The target was a serine hydroxymethyltransferase from Bacillales, possibly a single domain of it: MFSFIKDPRLGISLPQLDLEWTQYNKETQQEILLKWEKIRGSIPDRIKELEEEINDKQAQLNDEADFERSCELNSEIAGHASVINDLWLWYRMNQHVSSSKIHS

The starting design was a 93-residue minibinder: DDEEDEEDEDDEDRIFRRKMRAAIRNFREISRLAREAQEELEEIEEAEEEGEATEEEEEFKEFIRRYLRILIQILESMLRQIRRLLEERRRRQ

The two are predicted to dock like this:
Amino acid sequence: MFSFIKDPRLGISLPQLDLEWTQYNKETQQEILLKWEKIRGSIPDRIKELEEEINDKQAQLNDEADFERSCELNSEIAGHASVINDLWLWYRMNQHVSSSKIHS
Amino acid sequence: DDEEDEEDEDDEDRIFRRKMRAAIRNFREISRLAREAQEELEEIEEAEEEGEATEEEEEFKEFIRRYLRILIQILESMLRQIRRLLEERRRRQ
């Protein structure tokens, strides 16, 4: 039918649909949307967590004398920035889908 | 398979080049993210000028500005790291 599976990199659950959207009845579509809206509502808090981790790692980087450790910190920071970008894309998904619906 | 006689200097040069390539790749990725965020901000600002911006778009604009500040701080840190790599190589002469 459908499920929500946690993406360990993003730290949120994402929908996994077994059918095309139009094949679900209205009650099931509403259930999926309700569950997604709850997860989507958590995205700003998840982003805030990642921003705080970036800030902590940057503070460590300012005082880090070991070059190898400083390279690791920068790579971790870049990874977190990429996750934040992807979370914003998921947060805005309904706006992009609405634009696609105009084409019919 | 092949073990080649390599001087310690050649190994250090290979390590430096690998580190420099990784640092430049990370810098380019963050620069790309910053360009995309700036473009999104500009789209919202155009909608505001046309009177079409919603409250959700205003909140999203504030998130993008904060994200851009973070990206710029990351880029500055990466430039400092690249300078450290270049200075360390120069000292080994």
């Amino acid at each position: 039918m459908f499920s929500f599976i946690k993406d360990p990199r993003l730290g949120i659950s994402l929908p996994q649909l077994d059918l095309e959207w139009t094949q679900y009845n209205k009650e099931t579509q509403q259930e999926i949307l309700l569950k997604w809206e709850k997860i989507r509502g958590s995205i700003p808090d998840r982003i805030k967590e990642l921003e705080e981790e970036i800030n902590d790692k940057q503070a460590q980087l300012n005082d880090e004398a070991d070059f190898e450790r400083s390279c690791e910190l920068n790579s971790e920071i870049a990874g977190h920035a990429s996750v934040i970008n992807d979370l914003w894309l998921w947060y805005r998904m309904n706006q992009h889908v609405s634009s696609s619906k105009i084409h019919s | 398979d092949d073990e080649e006689d390599e001087e310690d200097e050649d190994d250090e040069d290979r390590i430096f080049r690998r580190k420099m390539r990784a640092a430049i790749r990370n810098f380019r990725e963050i620069s790309r993210l910053a360009r995309e965020a700036q473009e999104e901000l500009e789209e919202i600002e155009e909608a505001e000028e046309e009177g079409e911006a919603t409250e959700e778009e205003e909140e999203f604009k504030e998130f993008i500005r904060r994200y851009l500040r973070i990206l710029i701080q990351i880029l500055e840190s990466m430039l400092r790291q690249i300078r450290r790599l270049l200075e360390e190589r120069r000292r080994r002469q």

The site lay mostly along target helices, and two binder helices ran across it. At one end, target Phe67 met binder Lys19 and Leu85, with binder Gln81 hydrogen-bonded to target Ser70 and Asn74 nearby. In the middle, binder Ile30, Leu33, Tyr67 and Ile74 covered a largely nonpolar stretch that included target Ile54, Ile77, Ala78, Ala81 and Ile84. At the other end, binder Phe63 and Phe60 rested against target Trp88 and Arg92, respectively. Salt bridges tied the binder to target Arg40, Glu51, Glu68 and Arg92.

All structures and binding changes came from a prediction model's assessment of each variant, and none was measured. Each step edited the baseline, the best design up to that point.

## Step 1: Leu33Ile, Gln81Arg

With Leu33Ile and Gln81Arg, the predicted complex seemed far more loosely bound. Binder Leu33 had lain against target Ala81 and Asn85, and Gln81 had hydrogen-bonded to target Ser70 and Asn74. The variant could not be placed reliably, so there were no new contacts to show which edit was responsible. The starting design remained the baseline.

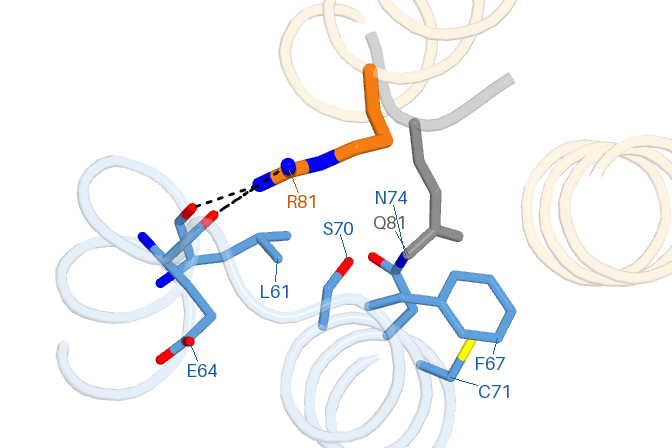
Gln81Arg near target Ser70, Cys71 and Asn74, with the old side chain gray, the new one orange and target residues blue. In every panel, a dashed line is a polar contact in that particular model; only those that persist from model to model count as bonds in the text.

## Step 2: Ile74Met, Met78Ala, Leu85Phe

What Ile74Met, Met78Ala and Leu85Phe did to predicted binding was weaken it sharply. In the baseline, binder Ile74 sat against target Ile54 and Ile77, Met78 grazed target Asn74 and Ala78, and Leu85 met target Phe67. Reshaping three side chains of the second helix may have spoiled its fit, but the modelled arrangement was too uncertain to tell. The edits were dropped.

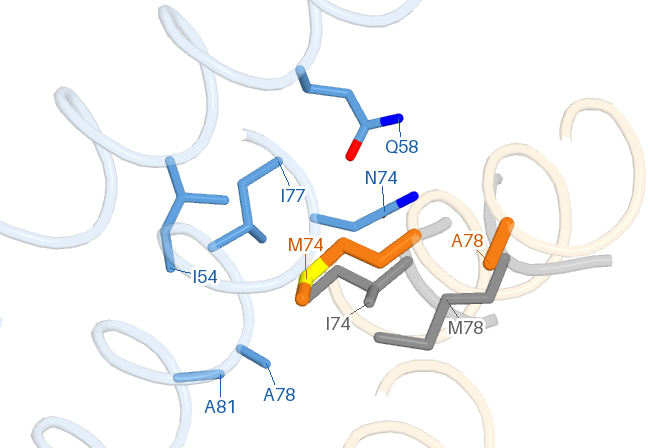
Ile74Met and Met78Ala near target Ile54, Asn74, Ile77 and Ala78.

## Step 3: Leu33Glu, Phe60Tyr

Carrying Leu33Glu and Phe60Tyr, the modelled complex appeared less stable than the baseline. Binder Glu33 kept no steady contact where leucine had covered target Ala81, plausibly because a carboxylate suits that nonpolar spot poorly. Binder Tyr60 retained target Arg92 and added Trp88. However, the whole binder shifted, its Ile30 left target Ala78, and its Tyr67 lost a hydrogen bond to the backbone of target Ala81. Neither edit was kept.

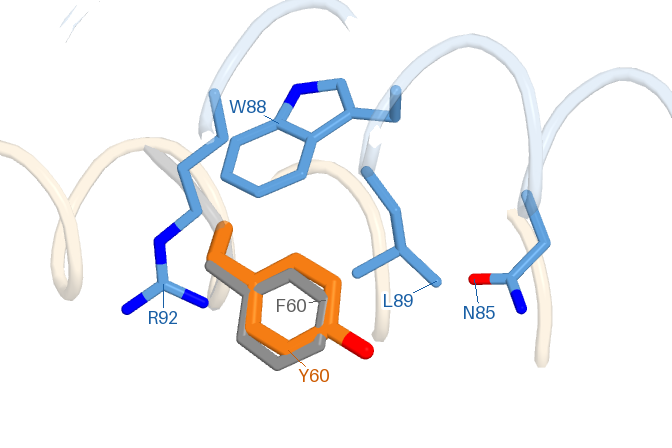
Phe60Tyr beside target Trp88 and Arg92, with the old binder laid onto the new pose.

## Step 4: Ile74Met, Glu88Thr

With Ile74Met and Glu88Thr, the complex was predicted to be much more loosely bound, and no trustworthy placement emerged. Binder Glu88 had made no steady contact, so suspicion fell on position 74, where flexible methionine might fit target Ile54 and Ile77 less well than compact isoleucine. That edit was not tested alone, and the baseline stood.

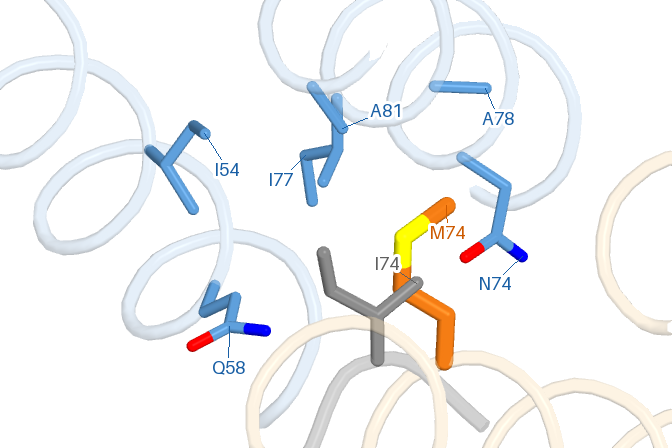
Ile74Met among target Ile54, Gln58 and Ile77.

## Step 5: Lys19Phe, Tyr67Met

The computed effect of Lys19Phe and Tyr67Met was to weaken binding. Binder Phe19 gave up the salt bridge to target Glu68 but lay against target Phe67, Glu68 and Cys71. Binder Met67 touched target Ile84 and Trp88, losing the tyrosine's contact with target Asn85 and its hydrogen bond to the target Ala81 backbone. Either lost polar interaction could have mattered. Both edits were discarded.

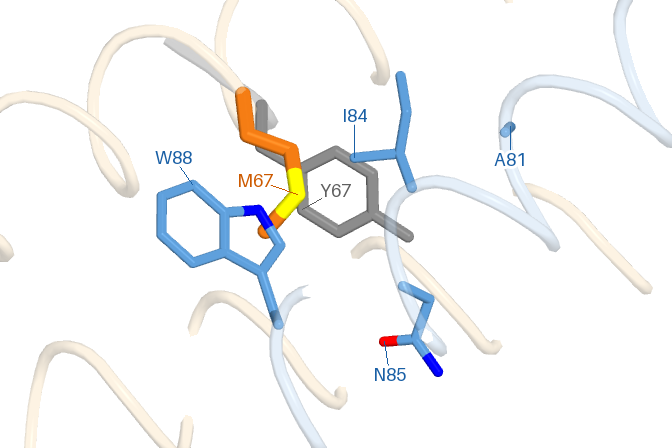
Tyr67Met beside target Ala81, Ile84, Asn85 and Trp88.

## Step 6: Leu33Val, Glu56Asp, Ile74Ala

Carrying Leu33Val, Glu56Asp and Ile74Ala, the predicted complex appeared far less stable than the baseline. Binder Val33 kept target Ala81 but traded Asn85 for Ser82. Binder Asp56 lost the salt bridge to target Arg40, and Ala74 only skimmed the surface, out of contact with target Ile54. New contacts elsewhere apparently could not make up for three shortened side chains, and the set was dropped.

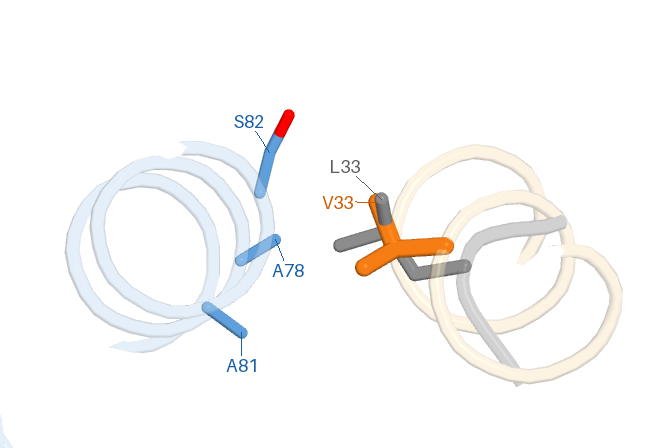
Leu33Val near target Ala78, Ala81 and Ser82, with the old binder laid onto the new pose.

## Step 7: Phe63Ile, Tyr67Gln, Ile74Ala

With Phe63Ile, Tyr67Gln and Ile74Ala, the modelled complex seemed more loosely bound. Binder Ile63 lost target Trp88, Gln67 held only target Ile84, and Ala74 again made little contact. Removing two aromatic rings and most of an isoleucine probably left too much of the target's nonpolar surface uncovered. The baseline was unchanged.

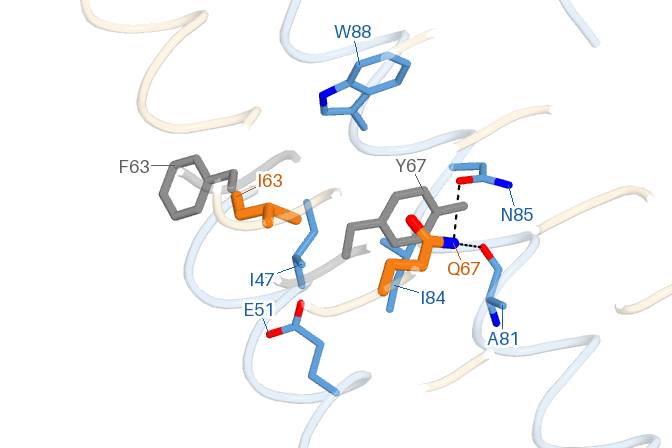
Tyr67Gln and Phe63Ile with target Glu51, Ala81, Ile84 and Trp88.

## Step 8: Phe60Gln, Phe63Asn, Tyr67Leu

What Phe60Gln, Phe63Asn and Tyr67Leu did to expected binding was weaken it. Binder Gln60 moved from target Arg92 to Trp88, which binder Asn63 also touched, but amides offer less nonpolar surface than phenyl rings. Binder Leu67 met target Ala81 and Asn85 with no hydroxyl for the backbone hydrogen bond. Both changes in chemistry may have contributed, and nothing was carried forward.

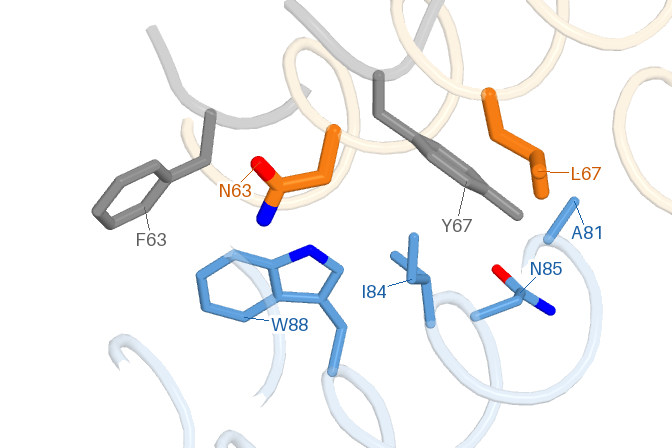
Tyr67Leu and Phe63Asn beside target Ala81, Asn85 and Trp88.

## Step 9: Lys19Tyr, Ala22Gln

Carrying Lys19Tyr and Ala22Gln, the modelled complex appeared far more stable than the baseline. On the binder's first helix, Tyr19 gave up the lysine's salt bridge and spread over target Phe67, Glu68 and Cys71. Binder Gln22 brushed target Cys71 and Ser75, where alanine had made no steady contact. Elsewhere, binder Glu56 gained a hydrogen bond to target Gln95 and Glu88 reached target Phe67, while binder Gln81 lost its hydrogen bond to target Ser70.

A ring covering the nonpolar patch was the likelier cause, though the edits were not separated here. Phenylalanine had made the same contacts in step 5, suggesting that the loss there came from Tyr67Met or that the hydroxyl at 19 mattered. This variant became the baseline.

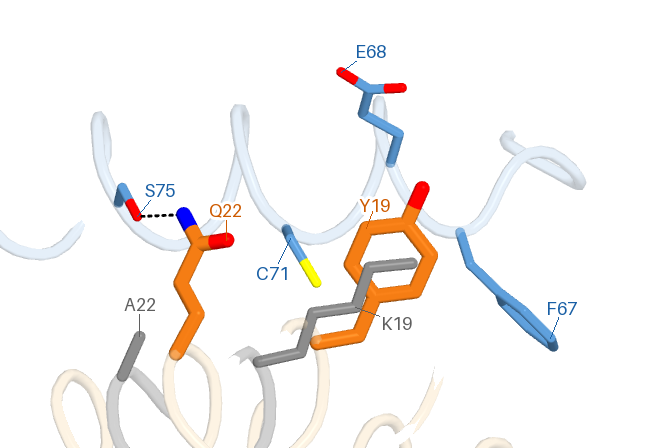
Lys19Tyr and Ala22Gln with target Phe67, Glu68, Cys71 and Ser75.

## Step 10: Asn26Ser, Glu57Asp, Ile74Val

With Asn26Ser, Glu57Asp and Ile74Val, the predicted complex seemed about as tightly bound. Binder Ser26 lost the asparagine's hydrogen bond to target Ser75, while Asp57 gained a salt bridge to target Arg92. Binder Val74 sat against target Gln58 and Ile77, perhaps tolerated because it branches at the same carbon as isoleucine. The edits were not adopted.

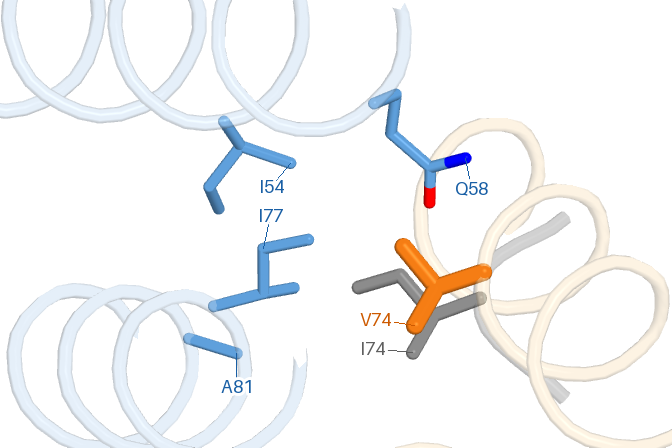
Ile74Val among target Ile54, Gln58, Ile77 and Ala81.

## Step 11: Leu33Ile, Ile70Val

The predicted effect of Leu33Ile and Ile70Val was to weaken binding greatly. Binder Ile33 kept target Asn85 but lost Ala81, and binder Val70 kept target Glu51 but lost Ile54. Each conservative swap thus removed a nonpolar contact, suggesting that shape and reach mattered as well as hydrophobicity. The baseline stood.

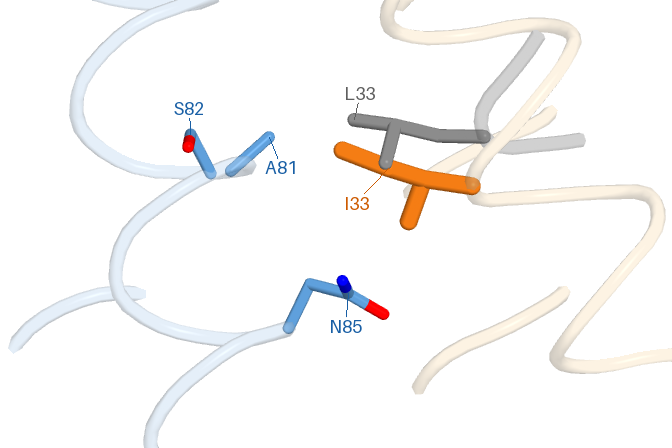
Leu33Ile beside target Ala81, Ser82 and Asn85.

## Step 12: Phe60Gln, Ile70Phe, Ser77Tyr

Carrying Phe60Gln, Ile70Phe and Ser77Tyr, the computed complex appeared less stable than the baseline. Binder Phe70 added target Asn55, and Tyr77 hydrogen-bonded to target Asn62. Binder Gln60, however, exchanged target Tyr91 for Trp88, and binder Glu56 came away from target Gln95. Losses around position 60 may have outweighed the gains, though the contacts did not settle this. The set was discarded.

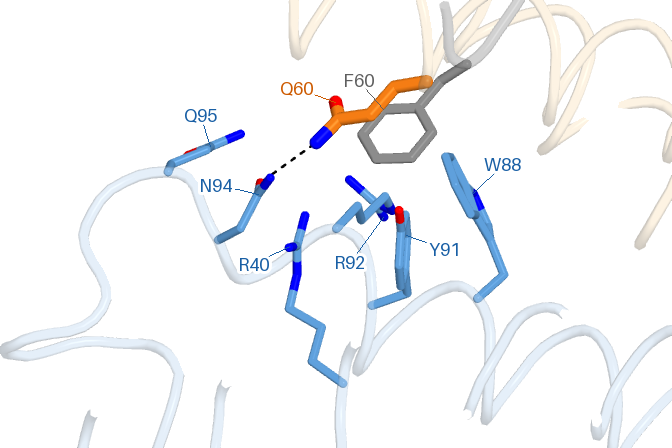
Phe60Gln near target Trp88, Tyr91, Arg92 and Gln95.

## Step 13: Tyr67Ala, Ile70Val

With Tyr67Ala and Ile70Val, the modelled complex seemed much more loosely bound. Binder Ala67 touched only target Trp88, giving up target Ile84, Asn85 and the hydrogen bond to Ala81. Binder Val70 again fell short of target Ile54. Together they probably hollowed out the centre of the interface, and neither was kept.

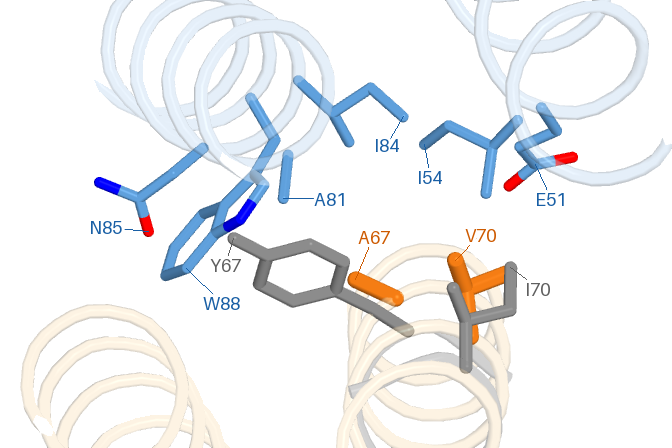
Tyr67Ala and Ile70Val with target Glu51, Ile54, Ala81, Ile84 and Trp88.

## Step 14: Tyr19Arg, Thr54Phe

What Tyr19Arg and Thr54Phe did to computed binding was weaken it severely. Binder Arg19 touched only target Glu68, losing target Phe67 and Cys71 without forming a salt bridge. Binder position 54, in a loop, made no steady contact before or after. This supported the idea that the ring at 19 mattered, although an indirect loop effect remained possible. The baseline was retained.

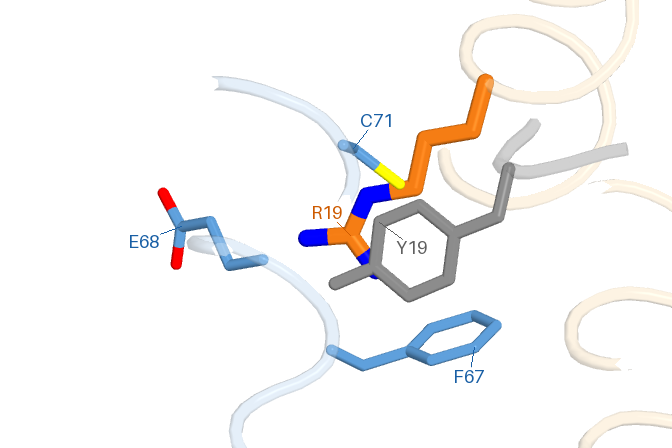
Tyr19Arg beside target Phe67, Glu68 and Cys71.

## Step 15: Met78Glu, Leu85Asp

Carrying Met78Glu and Leu85Asp, the predicted complex appeared about as stable as the baseline. Binder Glu78 lay against target Asn74 as methionine had. Binder Asp85 met target Phe67, which leucine had only grazed in this baseline, while binder Arg84 and Glu88 lost that ring. Both edited positions seemed to tolerate charge, perhaps because water could still reach them. The edits were not carried forward.

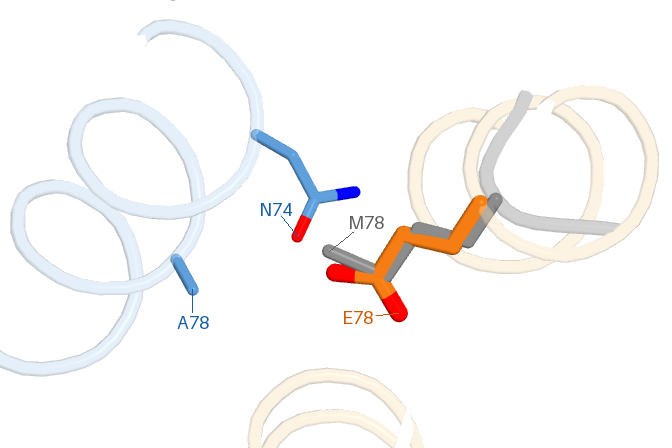
Met78Glu next to target Asn74 and Ala78.

## Step 16: Asp11Glu, Gln22Ser

With Asp11Glu and Gln22Ser, the modelled complex seemed roughly as tightly bound as before. Binder position 11 had no steady contact in either form, and Ser22 brushed target Cys71 and Ser75 as glutamine had. Glutamine therefore looked dispensable, pointing again to Tyr19 as the main contributor in step 9. The baseline stayed.

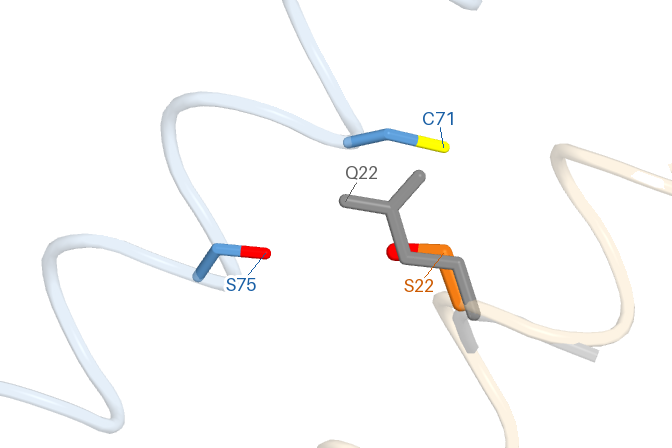
Gln22Ser near target Cys71 and Ser75.

## Step 17: Glu40Asp, Phe60Met, Gln81Leu

The effect of Glu40Asp, Phe60Met and Gln81Leu on predicted binding was to strengthen it. Binder Asp40 lost target Trp88 but kept the salt bridge to target Arg92. Binder Met60 lay against target Trp88 and Arg92, where phenylalanine had met Tyr91 and Arg92. Binder Gln81 had made only glancing contact since step 9, whereas Leu81 settled against target Ser70, Cys71 and Asn74. Replacing an underused amide with nonpolar packing was a plausible gain, though no edit was isolated. All three entered the baseline.

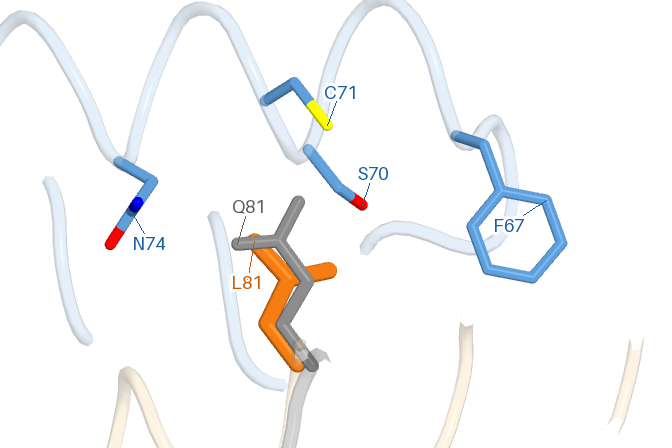
Gln81Leu among target Phe67, Ser70, Cys71 and Asn74.

## Step 18: Asn26Tyr, Ile30Met, Ile74Phe

Carrying Asn26Tyr, Ile30Met and Ile74Phe, the computed complex appeared far less stable than the baseline. Binder Tyr26 lost the hydrogen bond to target Ser75, Met30 left target Ala78, and Phe74 exchanged target Ile54 for Ala78. Binder Leu33 also lost target Ala81, as if the added bulk had pushed the helices apart. The edits were dropped.

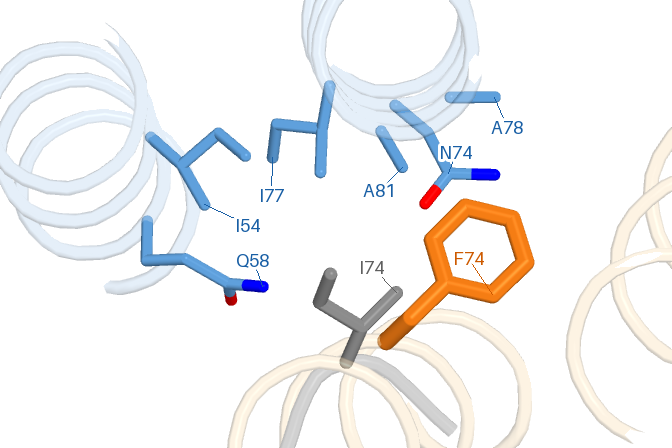
Ile74Phe among target Ile54, Ile77, Ala78 and Ala81.

## The final design

The best design came from step 17 and carried Lys19Tyr, Ala22Gln, Glu40Asp, Phe60Met and Gln81Leu. Its interface was confidently modelled, and its predicted binding was far better than the start's.

Final sequence: DDEEDEEDEDDEDRIFRRYMRQAIRNFREISRLAREAQEDLEEIEEAEEEGEATEEEEEMKEFIRRYLRILIQILESMLRLIRRLLEERRRRQ

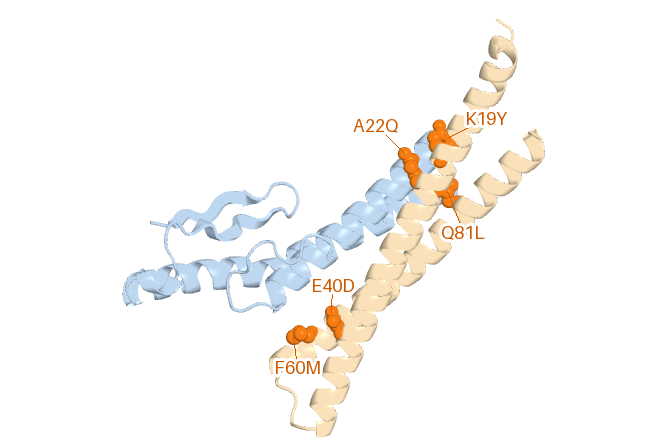
The whole final complex, with the target pale blue, the binder pale orange and side chains that differ from the start as orange spheres.

## What the target wanted

Because edits always came in groups, preferences at single positions remained inferences. In the centre, the predictions favored binder Leu33 over target Ala81, Ile70 reaching target Ile54, and isoleucine or valine at binder position 74 against target Ile77. They also favored binder Tyr67, which both covered target Ile84 and Asn85 and hydrogen-bonded to the target Ala81 backbone.

Around target Phe67 and Cys71, they favored tyrosine at binder position 19 and leucine at 81. Around target Trp88 and Arg92, they favored methionine or phenylalanine at binder position 60 and phenylalanine at 63. The best design also kept acidic residues at binder positions 40 and 56, paired with target Arg92 and Arg40. Binder positions 11, 22, 57, 78 and 85 tolerated the polar or acidic replacements tried.

The predictions disfavored variants that shortened or enlarged the central side chains, apart from valine at 74, and those that replaced binder Tyr67 or put glutamate at binder position 33, glutamine at 60, or arginine at 19 or 81. Overall, they favored keeping the closely fitted centre intact and extending the packing toward the ends of the site.